# Antibody variants against the response regulatory domain of HssR

The target is the response regulatory domain of the heme response regulator HssR from *Staphylococcus saprophyticus* subsp. *saprophyticus*.

Target sequence: TCLIVDDDPKILEYVSKYIEREHFETIVQSSAENALSYLETHQVDIAIVDVMMGKMSGFELCKILKEDFDIPVIMLTARDALSDKEQAYLTGTDDYVTKPFEVKELMFRIKAVL

Starting antibody Fv: VH: QVQLQESGPGLVKPSETLSLTCTVSGFSVSKNYLHWVRQAPGKGLEWLGVIKSRGITYYNTPFTSRLTISVDTSKNQFSLKLSSVTAADTAVYYCARMGQYRDIHWGQGTLVTVSS VL: EIVLTQSPDFQSVTPKEKVTITCRASQSIDSFLHWYQQKPDQSPKLLIKHATTLQSGIPSRFSGSGSGTDFTLTINSLEAEDAATYYCQQLFNRPRTFGQGTKLEIK

This is the structural model for those sequences.
Amino acid sequence: TCLIVDDDPKILEYVSKYIEREHFETIVQSSAENALSYLETHQVDIAIVDVMMGKMSGFELCKILKEDFDIPVIMLTARDALSDKEQAYLTGTDDYVTKPFEVKELMFRIKAVL
Amino acid sequence: QVQLQESGPGLVKPSETLSLTCTVSGFSVSKNYLHWVRQAPGKGLEWLGVIKSRGITYYNTPFTSRLTISVDTSKNQFSLKLSSVTAADTAVYYCARMGQYRDIHWGQGTLVTVSS
Amino acid sequence: EIVLTQSPDFQSVTPKEKVTITCRASQSIDSFLHWYQQKPDQSPKLLIKHATTLQSGIPSRFSGSGSGTDFTLTINSLEAEDAATYYCQQLFNRPRTFGQGTKLEIK
């Protein structure tokens, strides 16, 4: 089961459909807070998290997922805009994919982490 | 509903091992991070350590040589052992589920007195 | 380890007044800070998680603010039942450390 967290509904729809074609179950959430609420009562195997989200940053969400829930995380990032602090967060993730990305590349990275 | 309950002897002799059990309902010990915190009478809160979902533990630095936290998934319990106790270990001991954002629940606490 | 310093250590307050308690971290902890209320002979009760998120069942007169190193718990109109000791806790790094506590009494 893959958790997908991104505030862009087009990304959520596009990525989830492709991952489901690869026989993975997906759960989509449009915000970090909604994702964390879901995880209080459900389990997932991996998370795909957008860096650029509203209230709670994707970096903070990544830390929570790894430390509170033991969920491996792949970050979707616009790499050329990162500060030193943001770069340190990426070093702590399981993998990352730079936007724009091909969903095929994302799937290879999902399989490699699992 | 989520509940945590500490149990164990309220009196422990110096140099012996303090042993406590936390019985958990409303969630699985195997899927959560479980913490021990203590509070000496009239003092503040002191974090002791945590056990993670796969049995990995992290102990606060002063306790690394004396503290053991373990889990029994069949009984939905986790436990604390603190060896070589002194009067300074007299405190109310709490078990808790806590995290950076996760729902947080504390046990009721149990007083353990270290005395001859 | 990350040290949390609360201010004040103690405050006697008139009902209905605004109360501000601060917590300063020895290094940035982003927003990974919780606020607890503890009454005598009770376990700590979570008020605010992640610096600003008010917990279900906690009166709206409580609020949290801050990020990085400086954090504030505010009680906008103190009630008699708010007499307690308040603690901040950081969960950015291990060990998970607490502030020394702030005791509020009602005049």
């Amino acid at each position: 089961t893959c958790l997908i967290v991104d505030d862009d509904p087009k990304i959520l729809e596009y990525v989830s459909k492709y991952i489901e074609r690869e026989h993975f179950e997906t759960i989509v959430q449009s915000s970090a807070e909604n994702a964390l609420s879901y995880l209080e009562t459900h389990q997932v195997d991996i998370a795909i998290v957008d860096v650029m989200m509203g209230k709670m940053s994707g970096f903070e969400l990544c830390k929570i997922l790894k430390e509170d829930f033991d969920i491996p995380v792949i970050m979707l990032t616009a790499r050329d805009a990162l500060s030193d602090k943001e770069q340190a967060y990426l070093t702590g993730t399981d993998d990352y994919v730079t936007k724009p990305f091909e969903v095929k590349e994302l799937m290879f990275r999902i399989k490699a982490v699992l | 509903q989520v509940q945590l309950q500490e149990s164990g002897p309220g009196l422990v002799k110096p140099s012996e091992t303090l042993s406590l059990t936390c019985t958990v309902s409303g969630f699985s010990v195997s899927k959560n991070y479980l913490h021990w915190v203590r509070q000496a009478p009239g003092k503040g809160l002191e974090w002791l350590g945590v056990i993670k979902s796969r049995g990995i533990t992290y102990y606060n630095t002063p306790f690394t040589s004396r503290l053991t936290i373990s889990v029994d998934t069949s009984k939905n319990q986790f436990s604390l052992k603190l060896s070589s106790v002194t009067a300074a270990d007299t405190a109310v001991y709490y078990c808790a589920r806590m995290g950076q954002y996760r729902d947080i629940h504390w046990g009721q606490g149990t007083l353990v007195t270290v005395s001859s | 380890e990350i040290v949390l310093t609360q201010s004040p250590d103690f405050q006697s307050v008139t009902p209905k007044e605004k109360v501000t308690i601060t917590c300063r971290a020895s290094q940035s902890i982003d927003s990974f800070l919780h606020w607890y209320q503890q009454k005598p002979d009770q376990s700590p009760k979570l008020l605010i998680k992640h610096a600003t998120t008010l917990q279900s069942g906690i009166p709206s007169r409580f609020s949290g603010s801050g990020s990085g190193t400086d954090f504030t718990l505010t009680i906008n109109s103190l009630e008699a039942e708010d007499a307690a000791t308040y603690y901040c806790q950081q969960l950015f790094n291990r060990p998970r450390t607490f502030g020394q506590g702030t005791k509020l009494e009602i005049k």

All structures and changes in binding described here come from prediction, not measurement.

## Round 1: H:Q100L

H:Q100L, in CDR-H3, is predicted to be advantageous. (Chains are numbered sequentially; H: and L: mark the antibody's heavy and light chains, and target residues have no prefix.) Glutamine lies against K63 and E67 and hydrogen-bonds to E67. Leucine gives up that bond, keeps the packing and a backbone hydrogen bond to D68, and also reaches I64.

Covering this nonpolar residue probably repays the lost bond, although other contacts shift too: H:D103 no longer sits near the like-charged E40, and H:S53 loses its hydrogen bond to D70. This variant becomes the parent, the design on which further mutations are made.

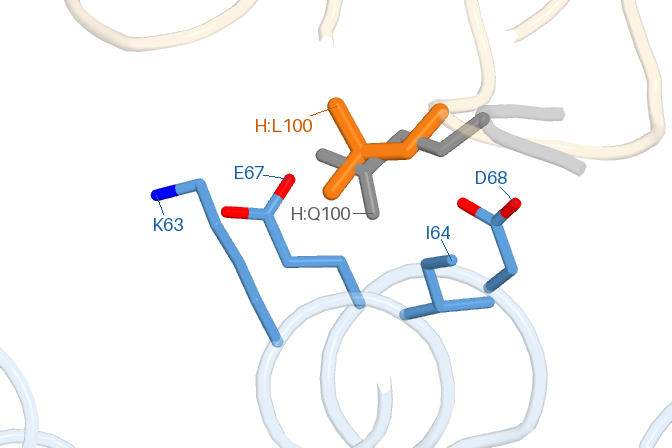
H:Q100L with K63, I64, E67 and D68, showing the old side chain in gray, the new one in orange and target residues in blue. Here and below, any dashes link polar atoms that lie close in one sampled model; some don't hold up in repeat predictions, and the text doesn't count them.

## Round 2: L:D30G

With L:D30G, in CDR-L1, predicted affinity falls. Aspartate forms a salt bridge with K85, hydrogen-bonds to Y89 and rests against E60 despite their shared charge. Glycine makes no lasting contact, so relief from repulsion apparently cannot make up for an empty site. The parent is kept.

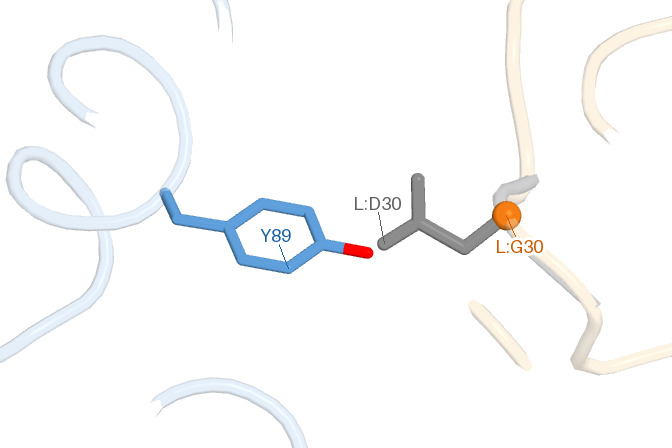
L:D30G near Y89, with the old binder overlaid on the new pose.

## Round 3: L:F32R

L:F32R, also in CDR-L1, is predicted to be severely damaging and is dropped. Phenylalanine lies across E60, K63 and I64, where a flat ring can cover the hydrocarbon parts of the side chains. The arginine variant cannot be placed reliably on the target, so its contacts are unknown. A positive charge may be poorly suited to a site beside K63 and I64.

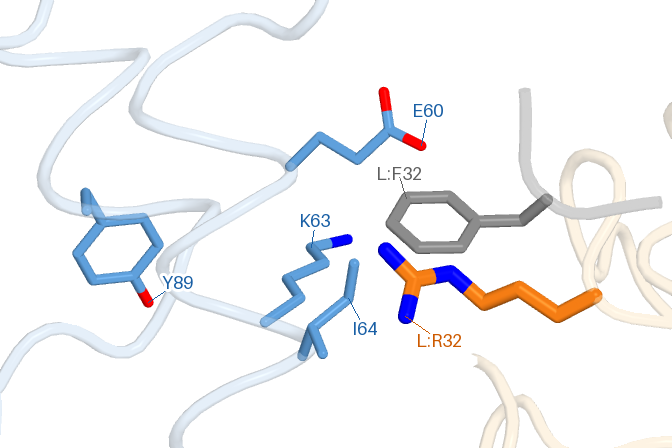
L:F32R with E60, K63, I64 and Y89.

## Round 4: H:R102K/L:F32Y/L:R96Q

The H:R102K/L:F32Y/L:R96Q variant is expected to be a much weaker binder, and the parent stays. In the parent, H:R102 hydrogen-bonds to D68 and lies against D68 and F69, L:F32 covers the patch around I64, and L:R96 in CDR-L3 pairs with E67. No dependable binding geometry emerges for the variant. Lysine offers fewer hydrogen-bond donors, tyrosine adds a polar hydroxyl and glutamine removes a charge, but their effects cannot be separated.

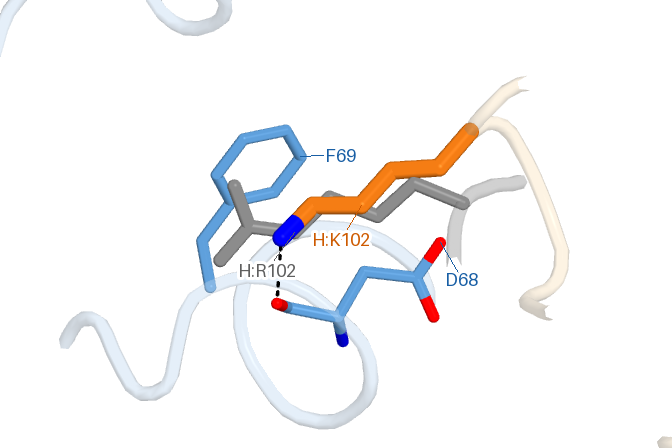
H:R102K with D68 and F69.

## Round 5: H:G99H

Predicted affinity rises with H:G99H, in CDR-H3. Glycine only grazes D68, whereas histidine settles against it, and the neighboring H:L100 now packs there too. The likely benefit is a closer fit around an aspartate that the loop already holds through its backbone. The mutation is carried forward.

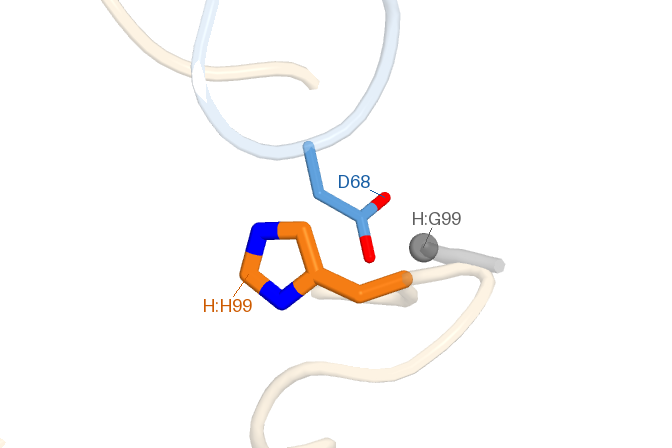
H:G99H beside D68.

## Round 6: H:L100I

H:L100I is predicted to be damaging. Leucine packs against K63, I64, E67 and D68; isoleucine keeps only the I64 and E67 packing and the backbone bond to D68. H:S53 regains its bond to D70, but the light chain loses contacts between L:S31 and E60, L:F32 and I64, and L:H50 and M56. Since both side chains are nonpolar, branching close to the backbone probably fits less well. Leucine stays.

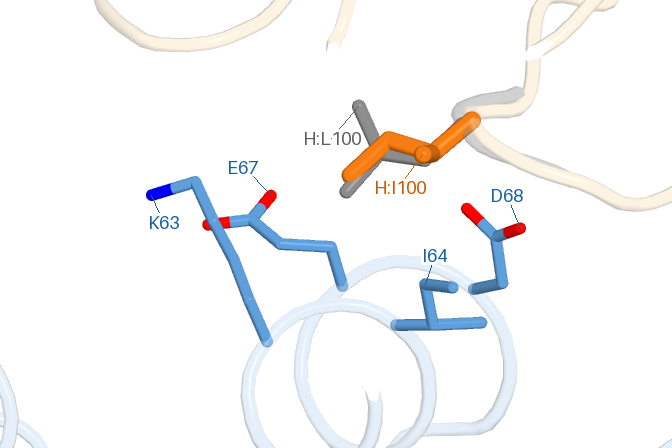
H:L100I among K63, I64, E67 and D68.

## Round 7: H:L100Q

The reversion H:L100Q is expected to give a weaker binder and is not kept. Glutamine retains the backbone bond and touches K63 and E67, but packing against I64 and D68 disappears, while L:F92 regains contact with K63. Together with rounds 1 and 6, this suggests that the site favors both the nonpolar character and the shape of leucine.

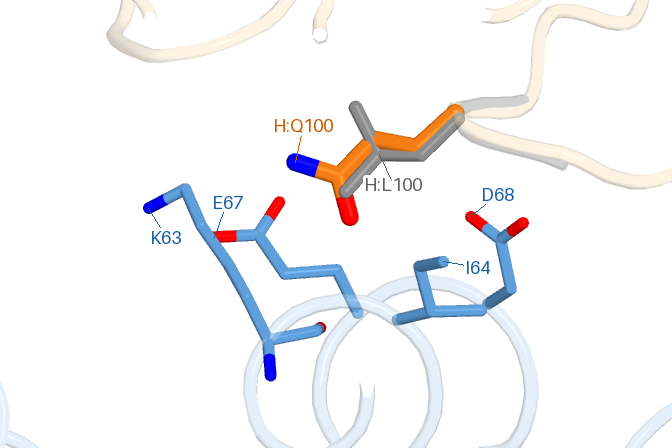
H:L100Q among K63, I64, E67 and D68.

## Round 8: L:F32Q

Predicted affinity falls sharply with L:F32Q. Glutamine touches and hydrogen-bonds to K63 but abandons the ring's contacts with E60 and I64. Nearby, L:D30 stops packing against E60 and L:S31 loses its bond to it. A new hydrogen bond seems a poor substitute for a broad nonpolar face, a reading that also fits arginine in round 3. Phenylalanine is retained.

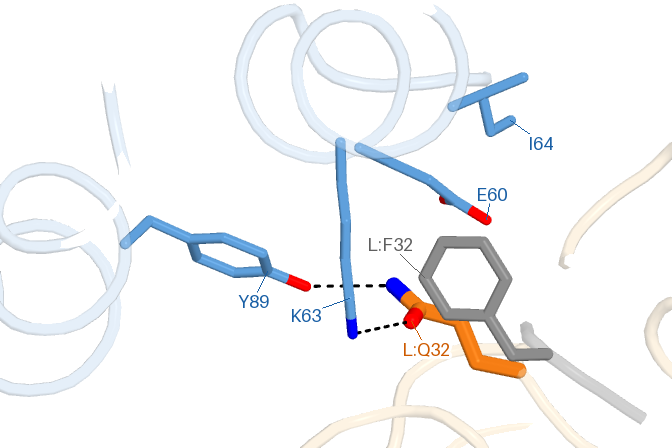
L:F32Q with E60, K63, I64 and Y89.

## Round 9: H:H99F

H:H99F is predicted to be tolerated, with little change either way. Phenylalanine rests against D68 as histidine does, which suggests that the advantage over glycine comes from filling space and does not need the ring nitrogens. The parent keeps histidine.

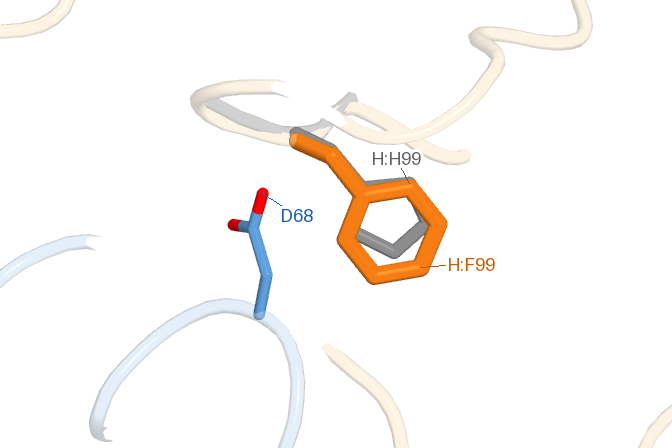
H:H99F beside D68.

## Round 10: L:S31P

L:S31P, in CDR-L1, is expected to produce a far weaker binder and is set aside. The serine backbone hydrogen-bonds to E60; proline, which has no amide hydrogen, merely touches it. H:L100 and H:R102 also stop packing against D68, while H:Y33 gains contacts with E67 and D70. The cost may therefore reflect a rigid residue shifting how the antibody sits, beyond the lost bond itself.

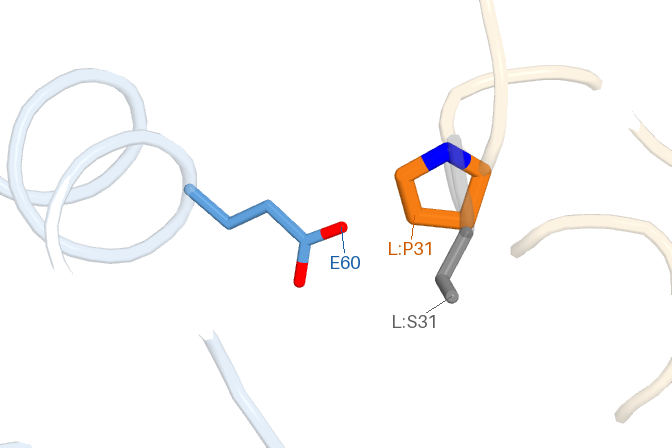
L:S31P beside E60.

## Round 11: L:D30I

Predicted affinity is essentially unchanged by L:D30I. Isoleucine still packs against E60 and removes the charge repulsion, but forfeits the K85 salt bridge and the Y89 hydrogen bond. E60 now bonds to L:H50 instead of L:S31. These changes plausibly cancel, and the contrast with glycine suggests that occupying the site matters more than charge. Aspartate remains in the parent.

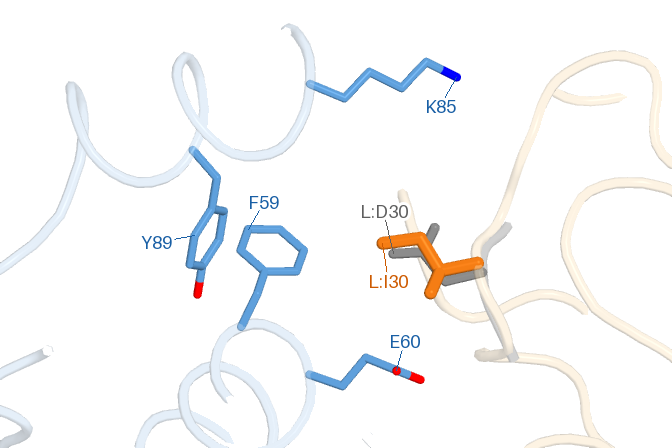
L:D30I with F59, E60, K85 and Y89.

## Round 12: H:Y33N/L:T53I/L:R94Y

The combination H:Y33N/L:T53I/L:R94Y is predicted to be advantageous and becomes the parent. In CDR-H1, H:Y33 hardly reaches E67, whereas asparagine hydrogen-bonds to both its side chain and its backbone. In CDR-L3, L:R94 has no stable target contact, whereas tyrosine lies against E67 and hydrogen-bonds to it. Neither L:T53 nor L:I53, in CDR-L2, engages the target steadily.

CDR-H2 also gains salt bridges, from H:K52 to E67 and from H:R54 to D70, while L:H50 leaves M56. Surrounding these carboxylates with donors and positive charges probably explains the gain, though no single mutation can be credited.

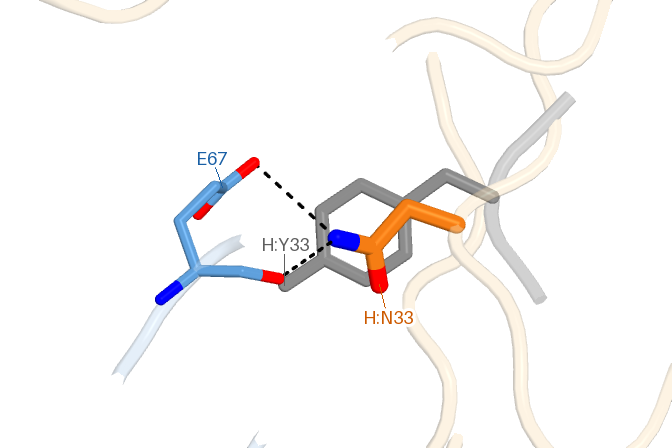
H:Y33N beside E67.

## Round 13: H:S53L

H:S53L, in CDR-H2, is predicted to be tolerated without clear benefit. Serine only brushes D70, and leucine packs against it. Nonpolar contact may add little at a charged loop residue already paired with H:R54. The parent is unchanged.

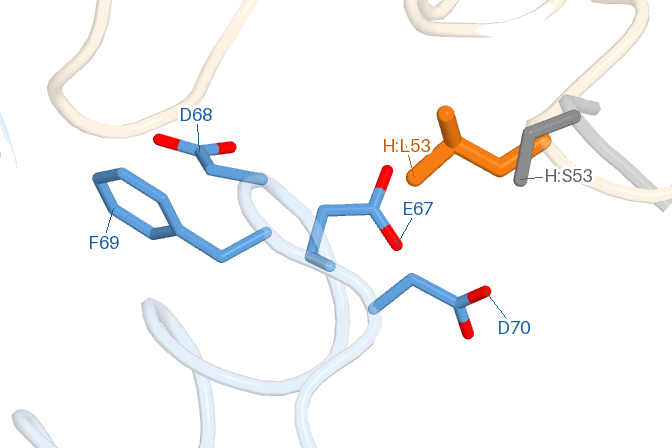
H:S53L with E67, D68, F69 and D70.

## Round 14: L:S28Y

With L:S28Y, in CDR-L1, predicted affinity holds about level. Tyrosine leans on K85, which serine scarcely touches, and L:H50 gains a hydrogen bond to E60. However, L:D30 loses its salt bridge to K85, so the exchange appears even. The mutation is not adopted.

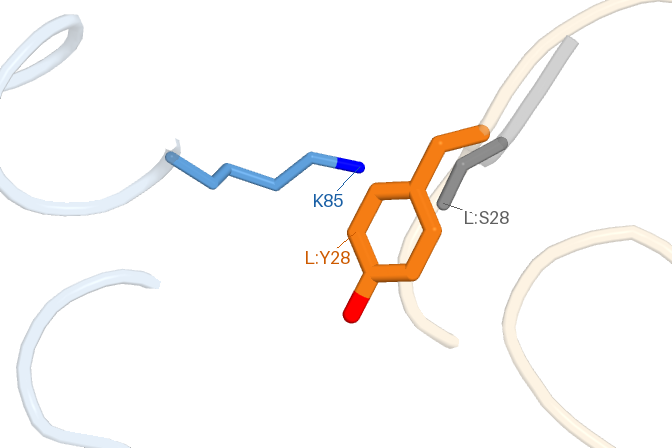
L:S28Y beside K85.

## Round 15: H:R102S/L:S31T/L:Y94H

H:R102S/L:S31T/L:Y94H is predicted to be highly damaging, and the parent stands. H:S102 keeps its own backbone bond to D68 but loses arginine's bond to the D68 backbone and its packing against D68 and F69. L:T31 hydrogen-bonds to E60 in place of serine's backbone bond. L:H94 makes only glancing contact with E67, and H:N33 loses its bond to that side chain. A looser hold on E67 through F69 is a likely cause, but the individual contributions are unresolved.

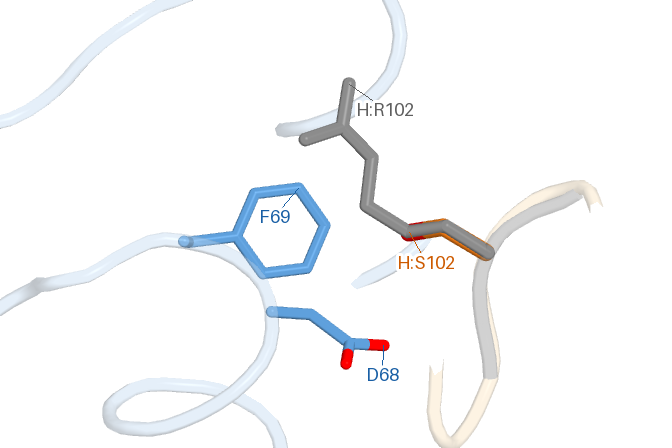
H:R102S with D68 and F69.

## The final design and what the target favors

The best design is the parent from round 12, carrying H:Y33N/H:G99H/H:Q100L/L:T53I/L:R94Y. It is expected to be a much stronger binder than the starting Fv, and its interface is modelled with confidence.

Final sequence: VH: QVQLQESGPGLVKPSETLSLTCTVSGFSVSKNNLHWVRQAPGKGLEWLGVIKSRGITYYNTPFTSRLTISVDTSKNQFSLKLSSVTAADTAVYYCARMHLYRDIHWGQGTLVTVSS VL: EIVLTQSPDFQSVTPKEKVTITCRASQSIDSFLHWYQQKPDQSPKLLIKHATILQSGIPSRFSGSGSGTDFTLTINSLEAEDAATYYCQQLFNYPRTFGQGTKLEIK

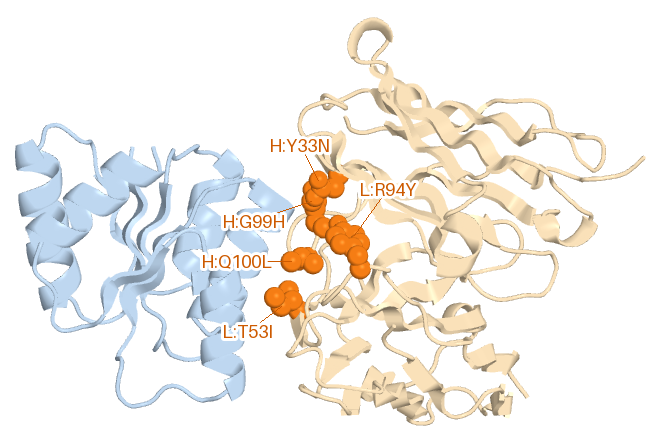
The whole final complex, with the target in pale blue, the binder in pale orange and side chains that differ from the start as orange spheres.

The predictions favor well-fitted nonpolar side chains over the helical surface around K63 and I64: leucine at H:100 and phenylalanine at L:32. Beside them, H:Y101, which is never varied, covers L36, M56 and I64. The CDR-H3 backbone holds D68, supported by a histidine or phenylalanine ring at H:99 and by H:R102, which extends to F69.

Around E67 and D70, the favored design supplies hydrogen-bond donors at H:N33 and L:Y94 and positive charges at H:K52, H:R54 and L:R96, although none is tested alone. L:30 is best kept occupied, with aspartate and isoleucine serving about equally, while extra bulk at H:53 or L:28 brings no predicted gain.

The predictions disfavor arginine or glutamine at L:32, glutamine or isoleucine at H:100, glycine at L:30 or H:99, proline at L:31, and combinations that replace H:R102 while removing a partner of E67.